# Nanobody mutations against a DUF2573 family protein

The target is a DUF2573 family protein from Bacillaceae, possibly a single domain of it, and the binder is a nanobody (VHH).

Target sequence: MKEFPEQFDALLEKYTELLVGESDAGKKEMVTQYALYSFIAKNMPSLVKHWNSLYPEGKDEMKRIVGEIKKMNEAHRAEMNGKNNGE

Starting nanobody: EVQLLESGGGLVQAGDSLRLSCAASGRTISIIVMGWFRQAPGKEREFVAAIGWFTGTTYYADSVKGRFTISRDNAKNTVYLQMNSLKPEDTAIYYCAALTTSGRGTHTTPRGYNYWGQGTQVTVSS

The site is mostly helical. One part runs from target Asp24 to Leu36, with Asp9 nearby, and the other from Glu57 to Met72. All structures and outcomes here are computational predictions, and none comes from an assay.

In the starting model, the nanobody's CDR2 gathers around target Glu29, while CDR1 and CDR3 reach both parts of the site. Numbering is sequential along each chain, without an antibody scheme. Each candidate is built on, and compared with, the best design so far, called the parent.

## S102N + T106V

Assuming the binder acquires S102N + T106V, the complex is predicted to be less stable. Before and after, binder residue 102 only grazes target Arg64, and residue 106 only grazes target Asp24. These contacts do not explain the loss.

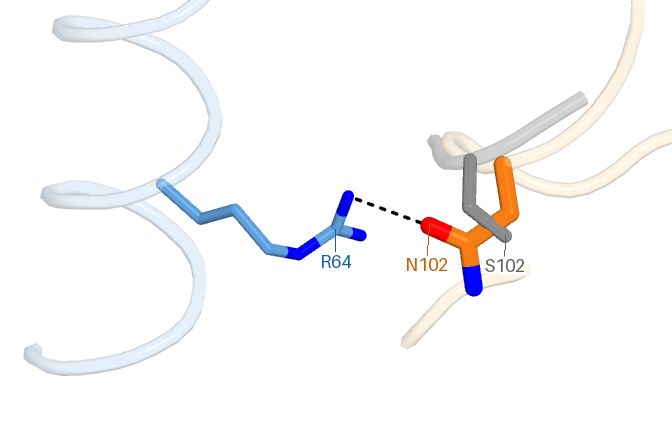
S102N beside target Arg64, with the old side chain in gray, the new one in orange and the target in blue. Each close-up shows one of several predicted models, with close polar atoms joined by dashes; only those that persist from model to model count as bonds in the text.

## F54Y + Y59D

The modelled interface after F54Y + Y59D is plausibly far less stable. In the parent, binder Phe54 rests against target Thr32 and Gln33, while binder Tyr59 lies on target Ala25 and hydrogen-bonds to Lys28. The candidate cannot be placed reliably. Losing a ring and adding an acid near an already acidic surface may hurt, but neither mutation is isolated.

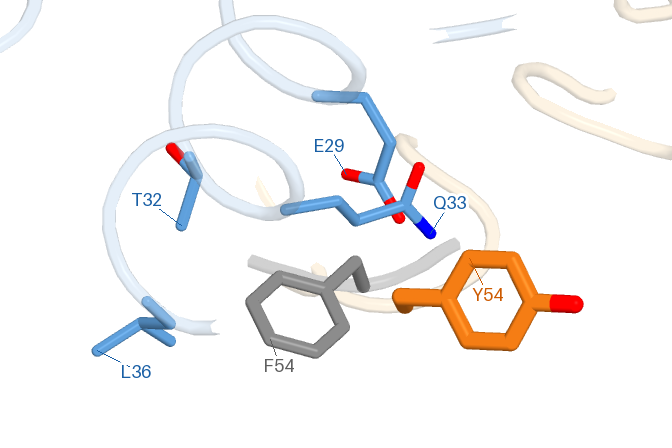
F54Y with target Glu29, Thr32, Gln33 and Leu36.

## Y59H

As far as predicted binding goes, Y59H is detrimental. Histidine keeps the contact with target Ala25 but loses the hydrogen bond to target Lys28, from which binder Thr57 also separates. The shorter ring may fit this edge of the site less well.

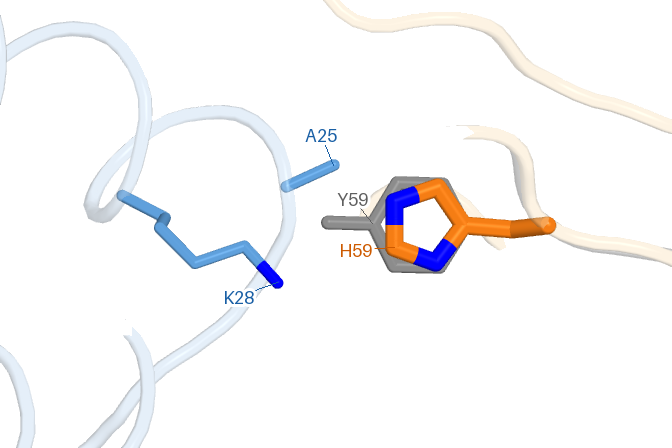
Y59H with target Ala25 and Lys28.

## I29R + F54R + L99N

In this binder, I29R + F54R + L99N greatly reduces predicted binding. Three hydrophobic binder residues turn charged or polar: Ile29 against target Glu57, Phe54 against target Thr32 and Gln33, and Leu99 at the fringe of target Gly26. No dependable binding mode emerges, perhaps because so much nonpolar surface disappears at once.

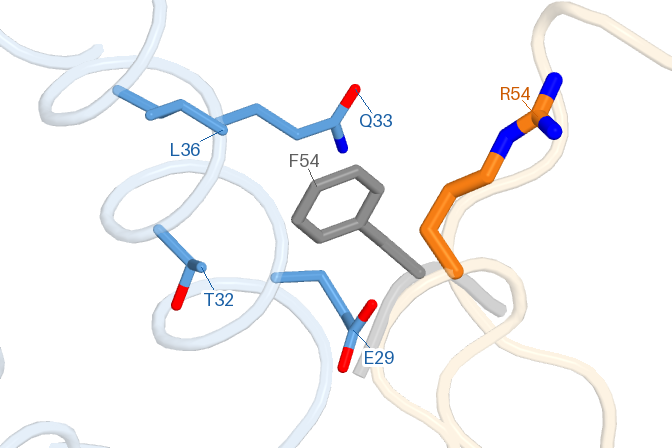
F54R laid onto the parent's pose, with target Glu29, Thr32, Gln33 and Leu36.

## W53M

Predicted affinity for the target after W53M is improved. This CDR2 residue keeps its backbone hydrogen bond to target Glu29, and the slimmer, flexible methionine may be easier to accommodate. Binder Thr57 and Tyr59 both lose their contacts with target Lys28, so those appear dispensable and probably do not account for the Y59H result by themselves. W53M is carried forward.

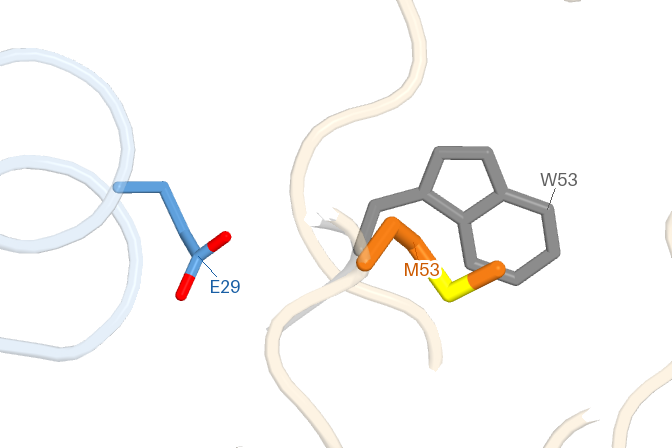
W53M with target Glu29.

## Y59W

Assuming the binder acquires Y59W, the complex is expected to be less stable. Tryptophan still meets target Ala25, but binder Thr57 loses its hydrogen bond to target Asp9. With a smaller and a larger ring both faring worse, tyrosine's shape seems the best fit of the three.

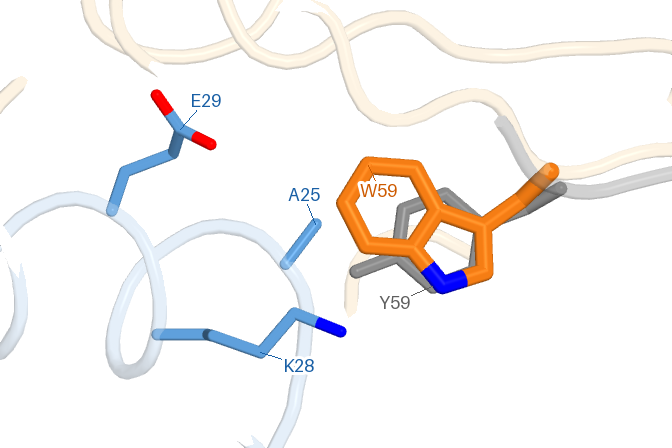
Y59W with target Ala25, Lys28 and Glu29.

## V33F + T106E

The interface after V33F + T106E is predicted to be much less stable. In CDR1, Phe33 reaches target Glu29 as well as Ala25, while binder Glu106 loses threonine's faint contact with target Asp24. Binder Ile32 and Met53 lose their contacts with target Glu29, and the bond from binder Thr57 to target Asp9 breaks. The ring may displace its neighbours, the new acid may be repelled by Asp24, or both.

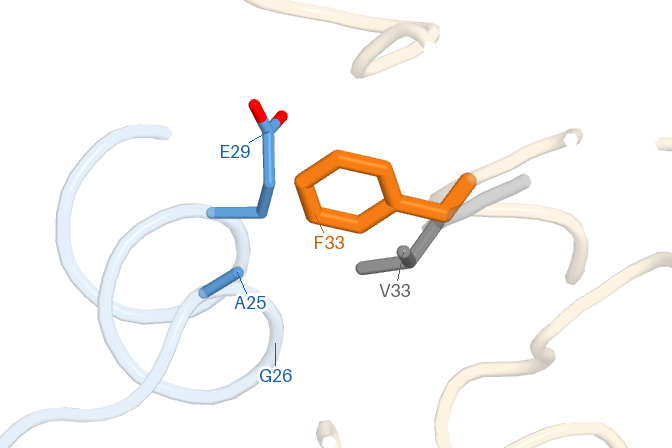
V33F with target Ala25, Gly26 and Glu29.

## T101S + H107Q

For predicted binding, T101S + H107Q in CDR3 is beneficial. Binder Thr101 engages the target in the starting model but has no consistent contact in the parent. Ser101 nestles against target Met30 and Ile65 and hydrogen-bonds to Glu61 and Arg64. Binder Gln107, like histidine, touches target Ala25 and bonds to its backbone. A smaller hydroxyl side chain may seat more easily, though the gain cannot be assigned to either mutation. Both join the parent.

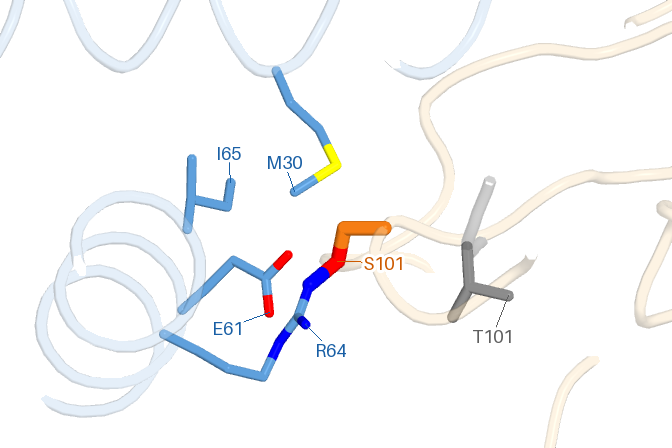
T101S with target Met30, Glu61, Arg64 and Ile65.

## G103S + N114D

In this binder, G103S + N114D does not appreciably alter predicted binding. Neither CDR3 position holds a lasting contact with the target before or after, which probably explains the tolerance. The parent is kept.

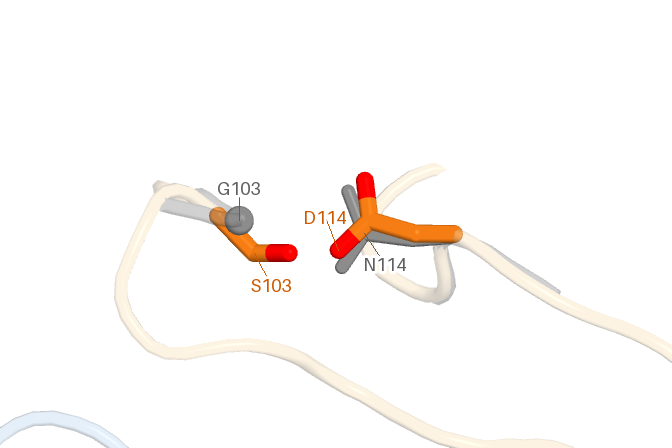
G103S + N114D, with no target residue close enough to draw.

## S30I + G52R + S101G

Computed affinity after S30I + G52R + S101G is sharply reduced. In the parent, Ser30 skims target Glu61 and Gly52 skims target Glu29, whereas the candidate's placement is uncertain. Arginine may not fit where glycine sits, and binder Gly101 lacks the hydroxyl that serine offers target Glu61 and Arg64.

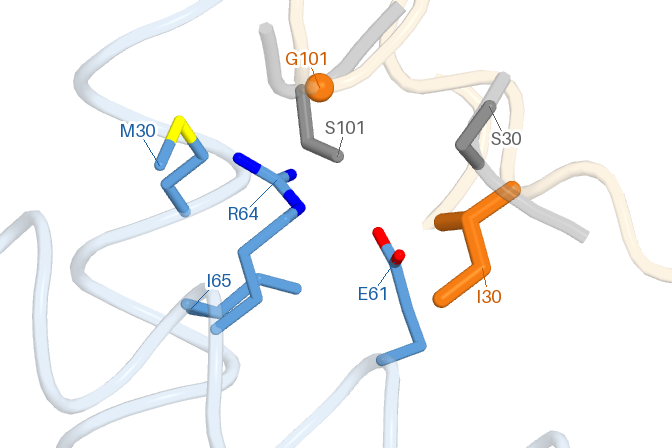
S101G + S30I laid onto the parent's pose, with target Met30, Glu61, Arg64 and Ile65.

## M53K + T55N + T106N

Assuming the binder acquires M53K + T55N + T106N, the modelled complex is far less stable. Binder Met53 and Thr55 both hydrogen-bond to target Glu29 in the parent, Thr55 through its side chain as well as its backbone, and binder Thr106 leans on target Asp24. The candidate has no trustworthy pose, so disruption around Glu29 is only an inference.

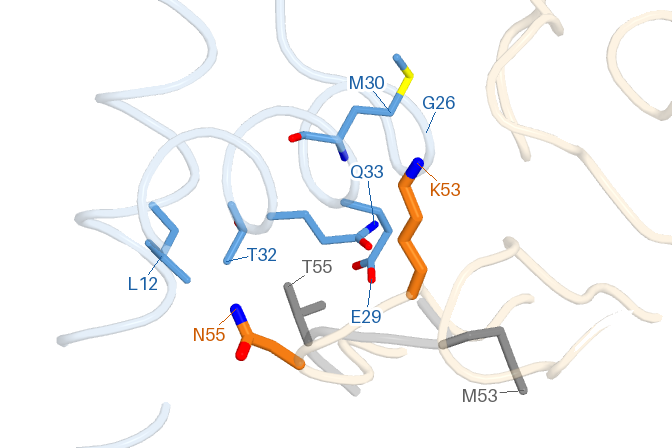
T55N + M53K laid onto the parent's pose, with target residues including Glu29, Met30 and Thr32.

## T106S

The modelled interface after T106S is plausibly about as stable as before. Removing the methyl group loosens this CDR3 residue's contact with target Asp24, which apparently contributes little. The parent stays as it is.

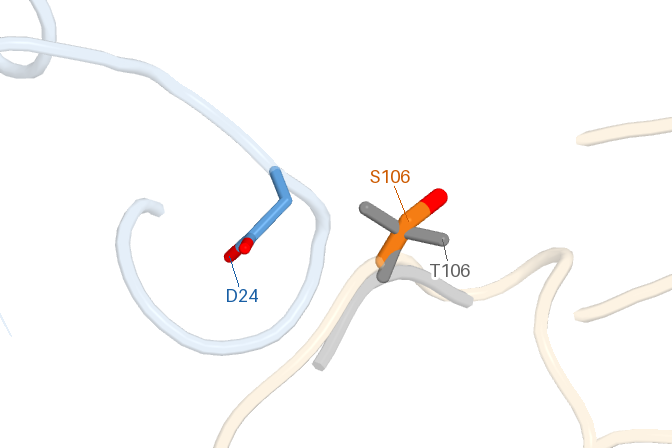
T106S with target Asp24.

## T55R + S101D + G105N

As far as predicted binding goes, T55R + S101D + G105N is strongly detrimental. Binder Arg55 gains salt bridges to target Asp9 and Glu29 but sits near the positive Lys28. Binder Asp101 gives up serine's contacts and approaches the negative target Glu68, while binder Asn105 only brushes target Asp24 and Lys27.

Elsewhere, binder Gly103 gains a backbone bond to target Lys27, but binder Thr57 loses its bond to Asp9 and binder Arg104 its salt bridge to Glu68. The repulsions and losses seem to outweigh the new bonds.

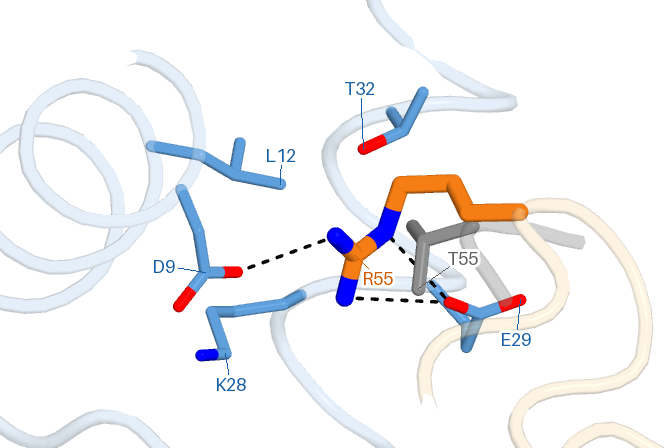
T55R with target Asp9, Leu12, Lys28, Glu29 and Thr32.

## T55S + S101R + S102D

In this binder, T55S + S101R + S102D greatly weakens computed binding. Binder Ser55 keeps the hydrogen bonds to target Glu29 but loses threonine's close fit against Glu29 and Thr32. Binder Arg101 forms a salt bridge with target Glu61, yet trades the hydrogen bonds to target Arg64 for a like-charge encounter. Binder Asp102 makes no persistent contact. Poorer packing and repulsion may both contribute.

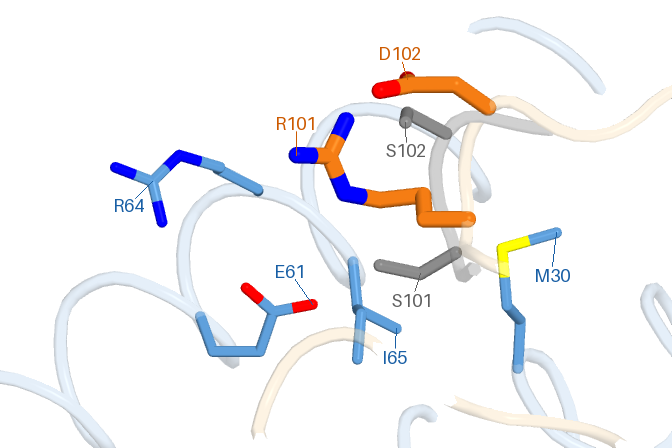
S101R + S102D with target Met30, Glu61, Arg64 and Ile65.

## R111S

Predicted affinity after R111S is essentially unchanged. Neither side chain at this CDR3 position consistently reaches the target, so the charge seems unimportant. The mutation is not carried forward.

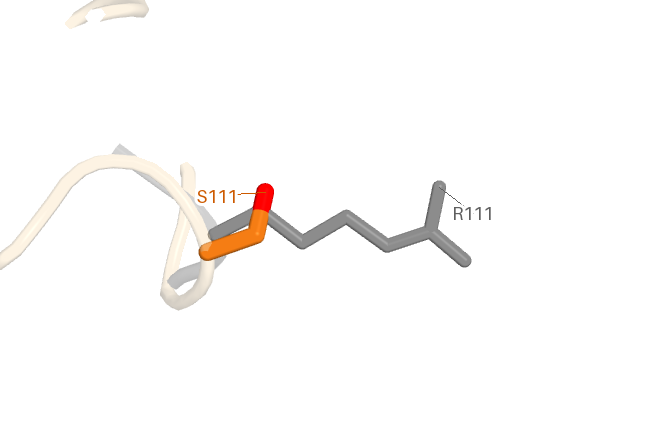
R111S, with no target residue close enough to draw.

## S30Q + G52F + F54S

With S30Q + G52F + F54S, the complex is expected to be much less stable. Binder Ser30 is marginal to target Glu61 in the parent. The other mutations put a ring in place of a glycine next to target Glu29 and remove the ring covering target Thr32 and Gln33. Crowding and lost packing are possible causes, but the candidate does not settle into a reliable pose.

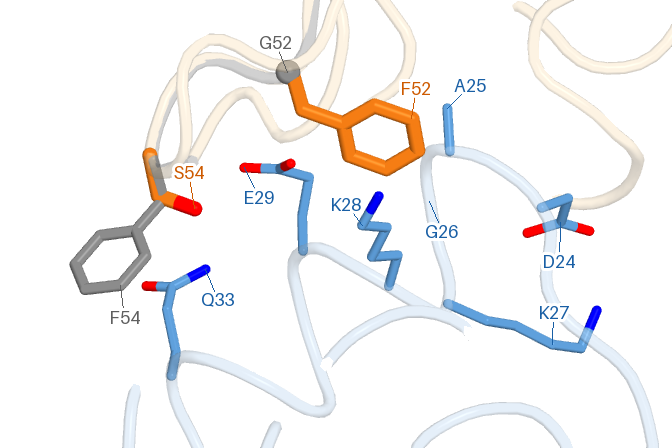
F54S + G52F laid onto the parent's pose, with target Asp24 through Glu29 and Gln33.

## M53R + Y59R

The interface after M53R + Y59R is predicted to be far less stable. Binder Met53, by target Glu29, and binder Tyr59, on target Ala25, both become long cations, and no clear binding mode results. Despite the site's many acids, these positions may need uncharged side chains.

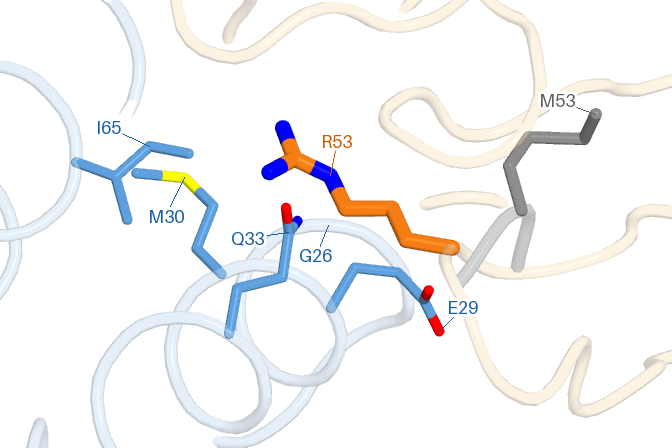
M53R laid onto the parent's pose, with target Gly26, Glu29, Met30, Gln33 and Ile65.

## L99Q + T106S + G112A

As far as predicted binding goes, L99Q + T106S + G112A in CDR3 is beneficial. Binder Gln99, like leucine, only skims target Gly26, binder Ser106 eases away from target Asp24, and binder residue 112 still has no regular partner. These contacts do not explain the gain. T106S alone is about neutral, which points to the other mutations or to the combination. All three are kept.

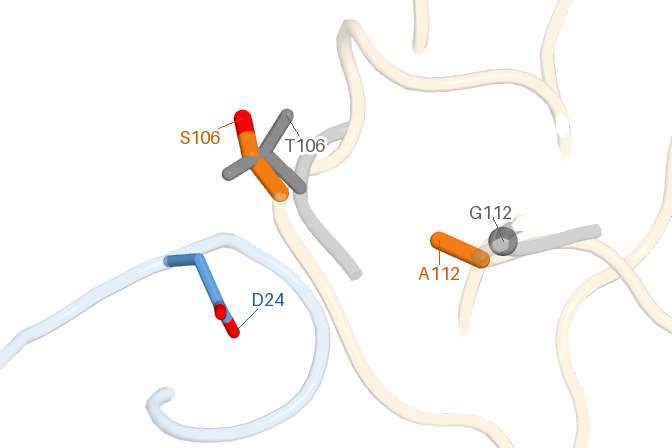
T106S + G112A with target Asp24.

## W53M + L99Q + T101S + T106S + H107Q + G112A

This combination is the best overall. It is predicted to bind far better than the starting nanobody, and its interface is modelled with confidence.

Final sequence: EVQLLESGGGLVQAGDSLRLSCAASGRTISIIVMGWFRQAPGKEREFVAAIGMFTGTTYYADSVKGRFTISRDNAKNTVYLQMNSLKPEDTAIYYCAAQTSSGRGSQTTPRAYNYWGQGTQVTVSS

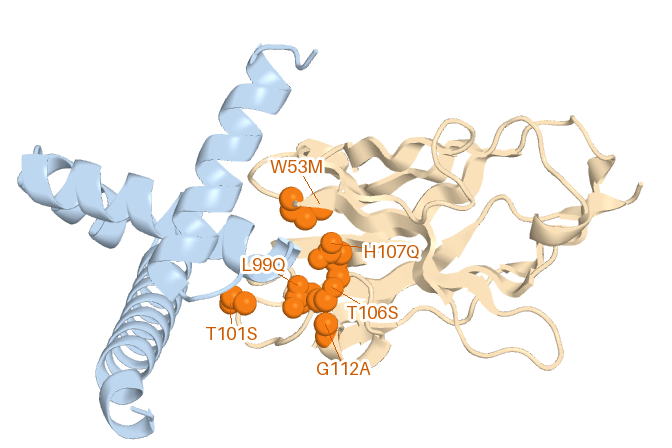
The final complex, with the target in pale blue, the binder in pale orange and the side chains that differ from the start as orange spheres.

## What this target wants from a binder

The predictions favor a CDR2 that holds target Glu29 through backbone bonds from binder residues 53 to 55. They prefer flexible methionine at 53 and retain aromatic Phe54 against target Thr32 and Gln33, along with Thr55, which offers both a hydroxyl and packing surface. Binder Thr57 bonds to target Asp9, and tyrosine is the best residue tried at binder position 59, over target Ala25. In CDR1, aliphatic Ile32 and Val33 cover the target from Ala25 to Met30, and Ile29 meets target Glu57.

In CDR3, the favored design places a small hydroxyl residue, Ser101, by target Glu61, Arg64 and Ile65. Binder Arg104 pairs with target Glu68 and lies against Met72, while polar binder Gln107 bonds to the backbone of target Ala25. Binder positions 103, 111 and 114 tolerate the changes tried.

The predictions disfavor candidates that add bulk at binder positions 33 or 52, or charge at 53, 54, 55, 59 or 101, although that evidence comes from combined mutations. Because acids and bases sit side by side on this target, avoid buying a salt bridge at the cost of a nearby like charge or existing hydrogen bonds.